Editing a minibinder against a Leisingera Hint domain protein

The target is a Hint domain-containing protein from a species of Leisingera.

Target sequence: MVLTSSGEAVPVLHVIERQVPALGSFAPVRLRAPYFGLQRDIHVAPFQRLVLSGSEVEYLFGQPAVLVPAGNLLGTGTALPGAPGSSPLITYCQAVLPDHEPLLAAGAMTESLFLGRLRRDPQRLAASLLAPLGAAALPQHRQPKFPVLRAFDAAVLAERRTA

Starting binder, 64 residues: SRAAEIARTVAQIDAAVARIEEEEGDDAPAILQLPQVVAASREVKGTGDPELDRLLQELFDLLQ

Here is the predicted structure of the unmutated complex.
């Protein structure tokens, strides 16, 4: 059971802990407190999406909240490349929930794993870390809970937040 | 040299990630968040994208 950003306790269907080389597209992004609601800096994968909300999101994009990949925040002052660790490998964690709900990480709203088209690709699913669950046990996740910002729009939003 | 091989493999991984992002759009994180490099195996388990999984295993092997 985990608490969502709404404070509800929901079951965790699957926890994915994965170890990848911490280089290139998998190198960590350091998200800086106090941005994004963070109580402390955290390291996330570049493709980890954050849930961003507020009046500027509604003003700029017509949405109550949007999803922004952490990698698209680099170079904006709110996020930095992560410092090299002692290991060439890094462990990233994700959770699969019944509904595609955000989770809190040190105060920031982060996306739980969205299954998307993986759910309907039997060959890819069978080769993945999710294979032991079987397709019947996996949630549908019809669409992301919030729309995803493209990189240009994410940079505009991040620039406004550091000003 | 090993450093050159690492750099080349990283570049190939970056290109594969870009391909997946272009092809899958908003679904790409479902694929990109699944790989696991297995130290005792030449196969990466995780995404089901054979090219990305192979390249990640190759990079892991070069880093050992």

All structures and binding effects here are computed rather than measured, and they could be mistaken.

The first mutant pairs Val17→Leu with Leu34→Val, and is predicted to be a poorer binder than the starting design. In the binder's first helix, Val17 touches the target's Ser25 and Phe26, while leucine keeps only Phe26. In the second helix, Leu34 rests against the target's Leu118 and Leu130, but the shorter valine meets Arg18 instead. The binder's Val37 also loses its backbone hydrogen bond to the target's Gln19. Giving up leucine-to-leucine packing is a plausible cost, though either edit could be responsible. The starting design remains the current lead.

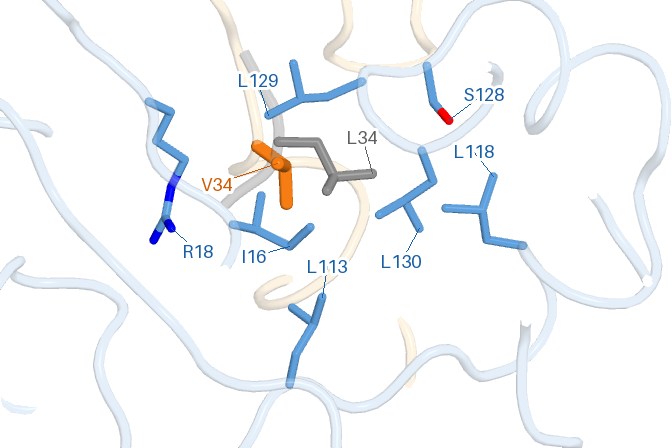
Leu34→Val, with the old side chain in gray, the new one in orange and target residues, including Arg18, Leu118 and Leu130, in blue. The close-ups each come from a single predicted structure, whose polar contacts are dashed; a bond that most other predictions lack is treated as absent in the text.

With Phe60→Tyr in the third helix, the binder is expected to grip the target about as tightly as the current lead does. Both rings lie against the target's Leu89, so the added hydroxyl seems tolerated without contributing much. The edit is set aside.

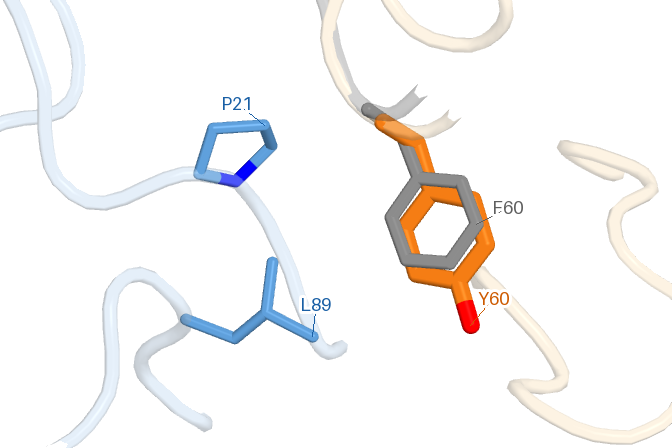
Phe60→Tyr beside the target's Pro21 and Leu89.

The Lys45→Met mutant is modelled as binding about the same. This loop lysine only grazes the target's Ala127 and Leu129. Methionine settles against Leu129, a natural partner for an oily side chain, but the binder's Pro35 slips off the target's Phe26. The two changes may offset each other, and lysine stays.

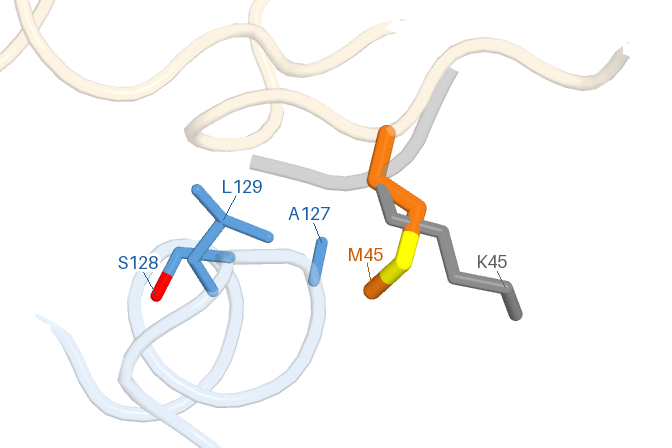
Lys45→Met near the target's Ala127, Ser128 and Leu129.

Gln33→Ile keeps predicted affinity roughly unchanged. From the second helix, Gln33 lies against the target's Arg18, Phe47, Gln94 and Leu113, with a backbone hydrogen bond to Arg18. Isoleucine keeps those neighbours without that bond, suggesting that a medium-sized side chain can serve here whether polar or not. The current lead keeps glutamine.

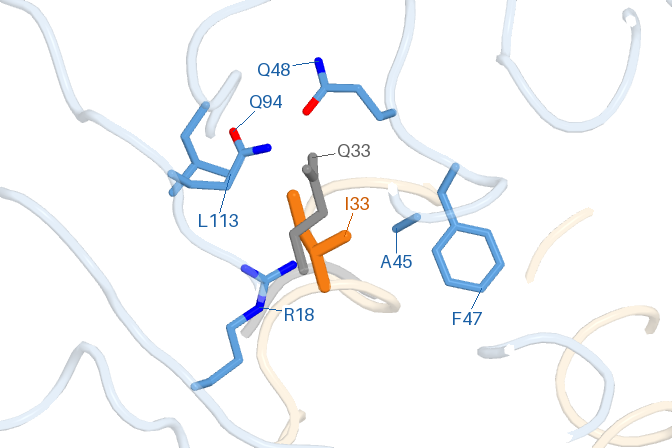
Gln33→Ile among the target's Arg18, Phe47, Gln94 and Leu113.

Under Val17→Ile together with Gln33→Tyr, interaction with the target is predicted to be disfavoured. Ile17 preserves valine's contacts with the target's Ser25 and Phe26. Tyr33 leaves the target's Arg18, reaches Ala45 and Tyr92, and hydrogen-bonds to Gln48 and Gln94. Those new bonds do not yield a better design. The ring may be too bulky, or position 17 may dislike anything larger than valine. Neither edit is kept.

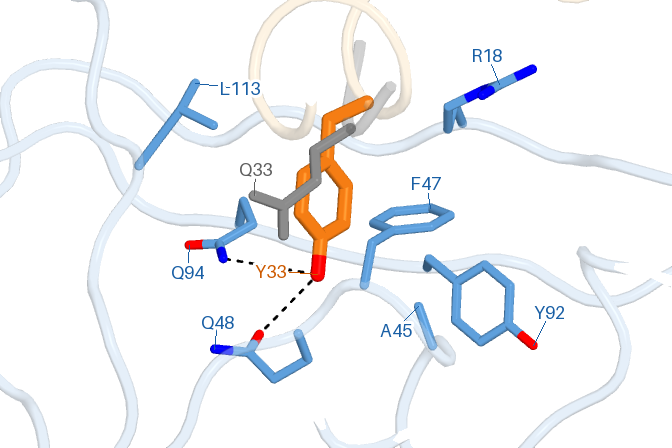
Gln33→Tyr with the target's Arg18, Ala45, Gln48, Tyr92 and Gln94.

Against the current lead, Pro35→Ala with Phe60→Tyr is predicted to make a better binder. Ala35, just past the second helix, touches the target's Phe26 as proline did, and Tyr60 stays on Leu89. The binder's Val37 gains contact with the target's Pro21, while the binder's Gln33 stops packing against Arg18. Since Phe60→Tyr alone made little difference, the gain points to alanine, by itself or in concert with tyrosine. Removing proline's rigid ring may let the loop settle more comfortably. This mutant becomes the current lead, with both edits.

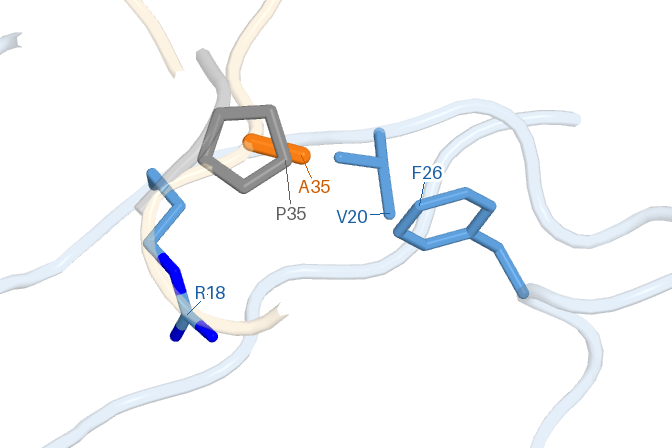
Pro35→Ala near the target's Arg18, Val20 and Phe26.

Once Leu63→Met is made, the binder is expected to hold the target far more loosely. Near the end of the third helix, both side chains touch the target's Pro21, Leu23 and Pro88, although in the mutant the binder's Val17 loses the target's Phe26. Branched leucine may fit this nonpolar patch better than flexible methionine, but the contacts hardly explain so large a drop. Leucine stays.

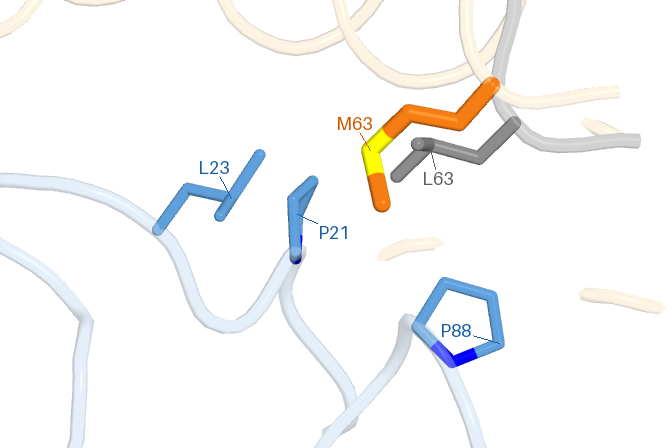
Leu63→Met against the target's Pro21, Leu23 and Pro88.

The mutant with Lys45→Phe and Gly46→Tyr binds much worse in the prediction. In the current lead, Lys45 rests on the target's Ala127 and Gly46 makes a backbone hydrogen bond with Leu129. After the edits, Phe45 only brushes the target's Gln19 and Pro21, and Tyr46 lies on Ala127 without the backbone bond. Adjacent aromatic rings seem to force the loop into a different arrangement, and both are dropped.

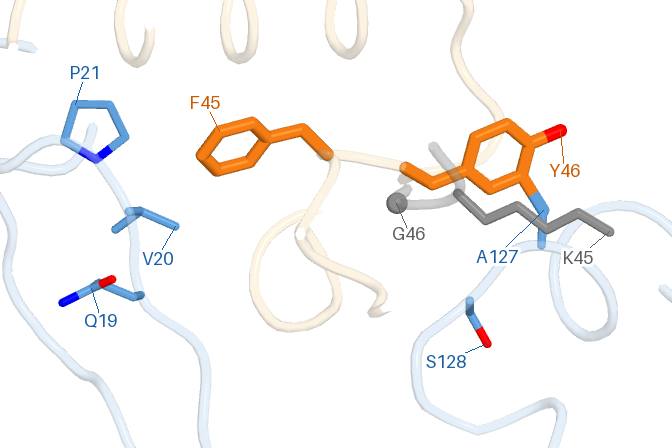
Lys45→Phe and Gly46→Tyr, with the old binder laid onto the new pose, near the target's Gln19, Pro21, Ala127 and Ser128.

Leu32→Arg sharply lowers predicted affinity. Leu32, in the second helix, sits against the target's Phe47, whereas the arginine mutant cannot be placed with any confidence, so its contacts are uncertain. A likely reading is that a long, charged side chain is a poor substitute in this hydrophobic pairing. The edit is discarded.

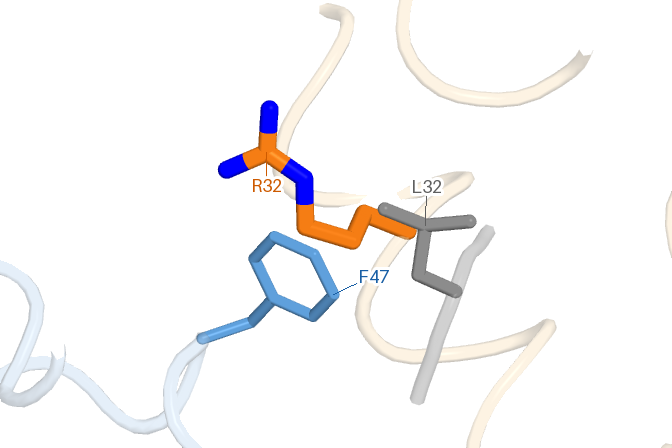
Leu32→Arg with the target's Phe47.

With Thr47→Lys and Leu56→Ile, the modelled interaction is strongly disfavoured. The binder's loop position 47 only skims the target around Arg124 and Ser128 in either form. In the third helix, Leu56 touches the target's Phe26, and isoleucine adds Val20 and Pro21. Elsewhere, the binder's Val17 and Ala30 lose the target's Phe47 and Leu115, respectively. Lysine brings positive charge toward an arginine, and isoleucine branches close to the helix backbone, so either might unsettle the fit. Neither is carried forward.

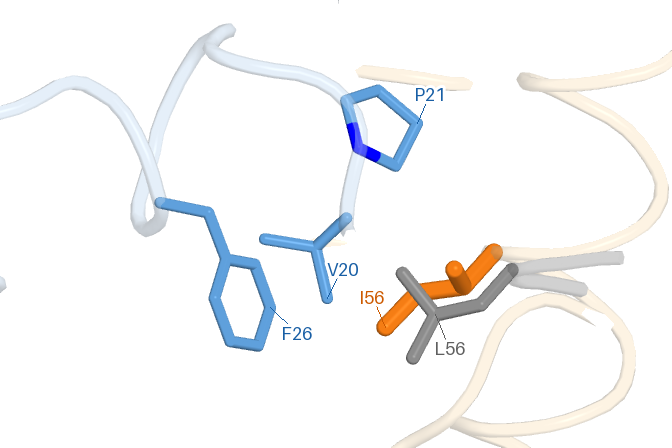
Leu56→Ile beside the target's Val20, Pro21 and Phe26.

Asp27→Phe is predicted to leave a far poorer binder. At the start of the second helix, Asp27 forms a salt bridge with the target's Arg117. Phenylalanine spreads across Arg117, Leu118, Asp121 and Arg124 but cannot pair charges with them. Broader contact apparently fails to replace the salt bridge on this highly charged surface, and aspartate stays.

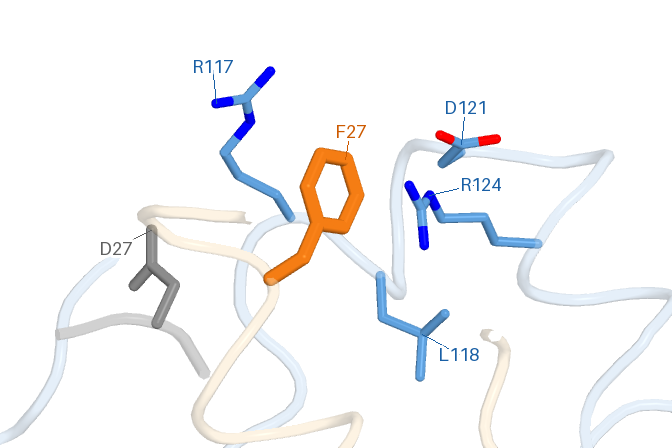
Asp27→Phe, with the old binder laid onto the new pose, among the target's Arg117, Leu118, Asp121 and Arg124.

After Asp61→Arg, the binder is expected to grip more tightly than the current lead. Neither side chain at this third-helix position has a lasting contact with the target, though the binder's Lys45 gains a backbone hydrogen bond with the target's Leu129. The effect is presumably indirect, perhaps through helix stability or the charge balance of an acidic binder. This mutant becomes the current lead.

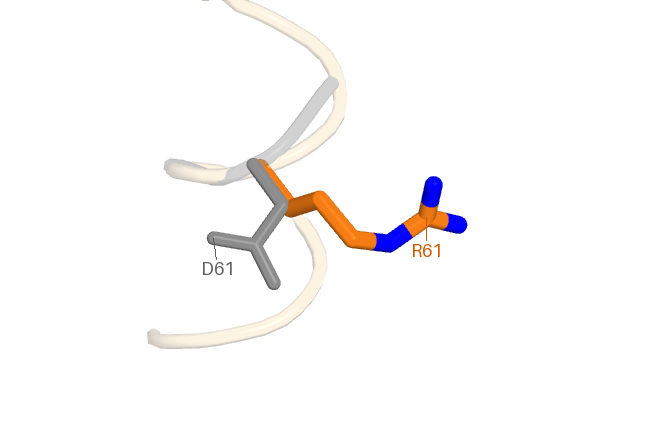
Asp61→Arg, with no target residue close enough to draw.

The Val44→Thr mutant is modelled as binding about the same. Threonine resembles valine in shape, and neither stays in touch with the target from this loop position, which may be why the added polarity matters little. Valine is retained.

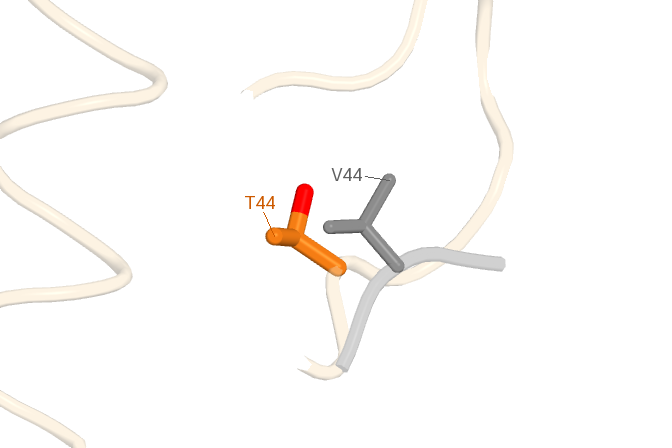
Val44→Thr, with no target residue near enough to show.

Leu52→Met greatly lowers predicted affinity. Both residues reach the target's Phe26 from the third helix. With methionine, however, the binder's Val17 loses Phe26, and its Lys45 loses both a hydrogen bond to the backbone of the target's Ala126 and contact with Ser128. Leucine's shape may help hold the surrounding binder residues in position, and it stays.

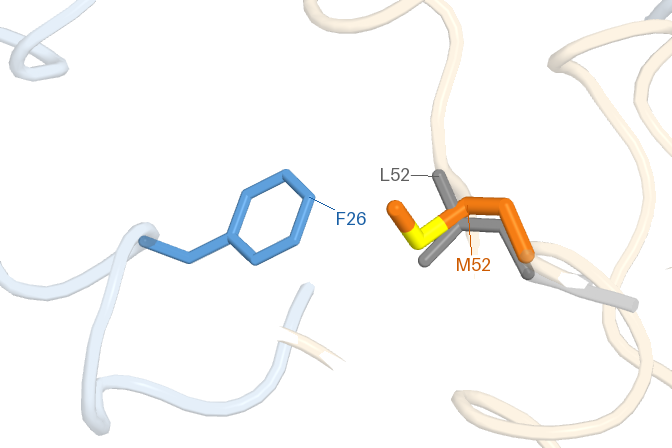
Leu52→Met against the target's Phe26.

Under Ala40→Gly, binding is predicted to be favoured. This loop position makes no consistent target contact before or after, so the contacts do not explain the gain. Glycine allows backbone angles that alanine resists, which could ease the path between the binder's Val37 and Lys45. The mutant becomes the current lead.

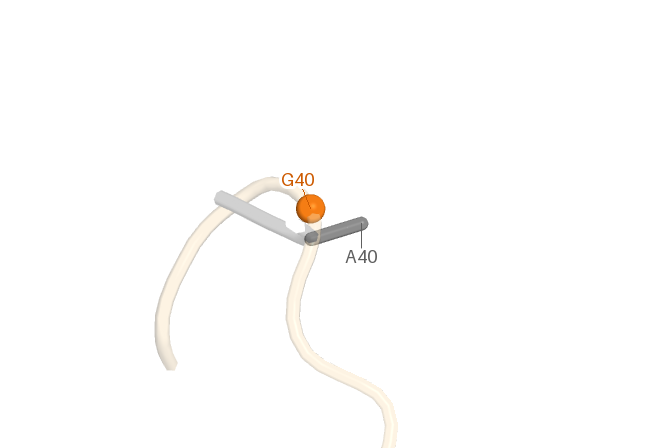
Ala40→Gly, with no target residue close enough to draw.

Against the current lead, Gly46→His is predicted to give a poorer binder. The backbone hydrogen bond to the target's Leu129 survives, and the binder's Gly48 gains one with Ala127. But the binder's Lys45 lets go of the target's Ala126 and Ser128, and its Gln36 leaves Leu129. A side chain here seems to shift the neighbouring residues, so glycine stays.

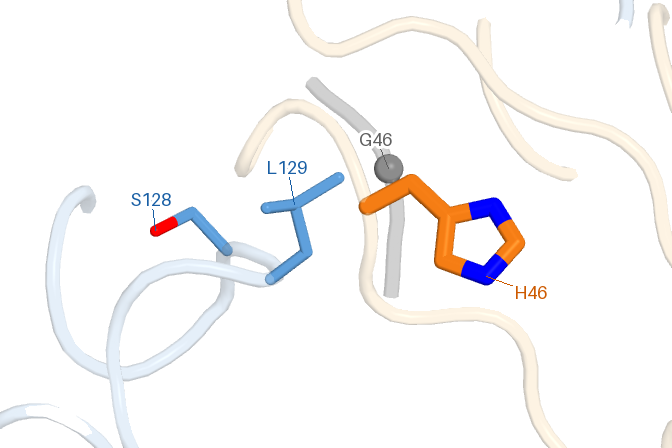
Gly46→His beside the target's Ser128 and Leu129.

With Gly46→Asp, the expected grip is looser than the current lead's. Again the backbone bond to the target's Leu129 holds while the binder's Lys45 loses Ala126 and Ser128. Such different side chains causing the same disturbance suggests that the loop depends on glycine's small size or flexibility. The edit is not kept.

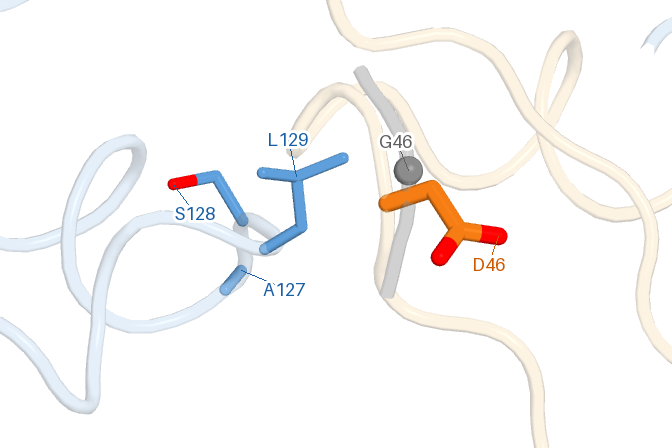
Gly46→Asp near the target's Ala127, Ser128 and Leu129.

The Glu23→Lys mutant is modelled as binding about the same. Late in the first helix, Glu23 makes only glancing contact with the target's Arg117. Lysine lands near the target's like-charged Arg124, but the position seems too peripheral for that to cost much. Glutamate stays.

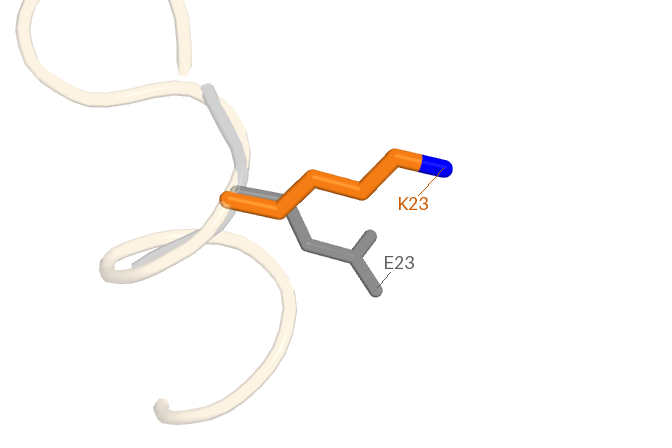
Glu23→Lys, with no target residue near enough to show.

The best design overall carries Pro35→Ala, Ala40→Gly, Phe60→Tyr and Asp61→Arg. It is predicted to bind far better than the starting design, with a confidently modelled interface.

Final sequence: SRAAEIARTVAQIDAAVARIEEEEGDDAPAILQLAQVVAGSREVKGTGDPELDRLLQELYRLLQ

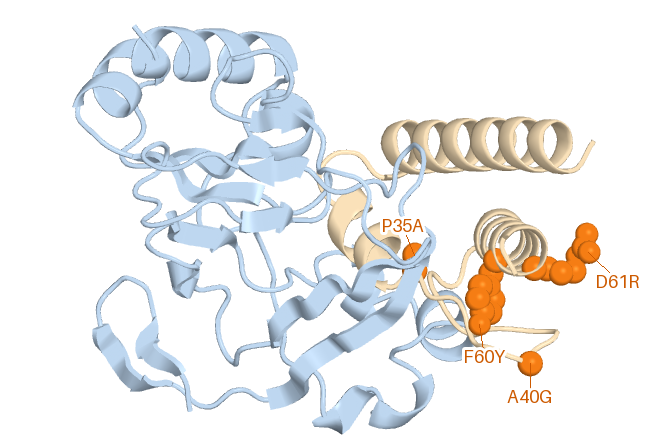
The whole final complex, with the target in pale blue, the binder in pale orange and side chains that differ from the start as orange spheres.

For this target, the predictions favor well-fitted hydrophobic side chains over its nonpolar patches. The binder's Ile13, Val17, Ala35, Leu52 and Leu56 gather around the target's Phe26, while Val10, Leu59 and Leu63 cover the region of Leu23 and Pro21. The binder's Leu32 meets the target's Phe47, Leu34 meets Leu130, and either phenylalanine or tyrosine at 60 meets Leu89. Binder position 33 accepts glutamine or isoleucine.

The polar anchors in the models are the binder's acidic Glu24 and Asp27 against the target's Arg117, with Glu24 also reaching Arg124, and the binder's Asp14 bonded to Ser25. Backbone hydrogen bonds tie the binder's Val37 to the target's Gln19, and its Lys45 and Gly46 to Leu129. The predictions favor glycine at 46 and, away from the target, glycine at 40 and arginine at 61.

They argue against methionine at binder positions 52 or 63, arginine at 32, trading the charge at 27 for a ring, and adding a side chain at 46. Edits at 17, 34, 47 and 56 fared poorly only in combinations, so the case against each is less certain.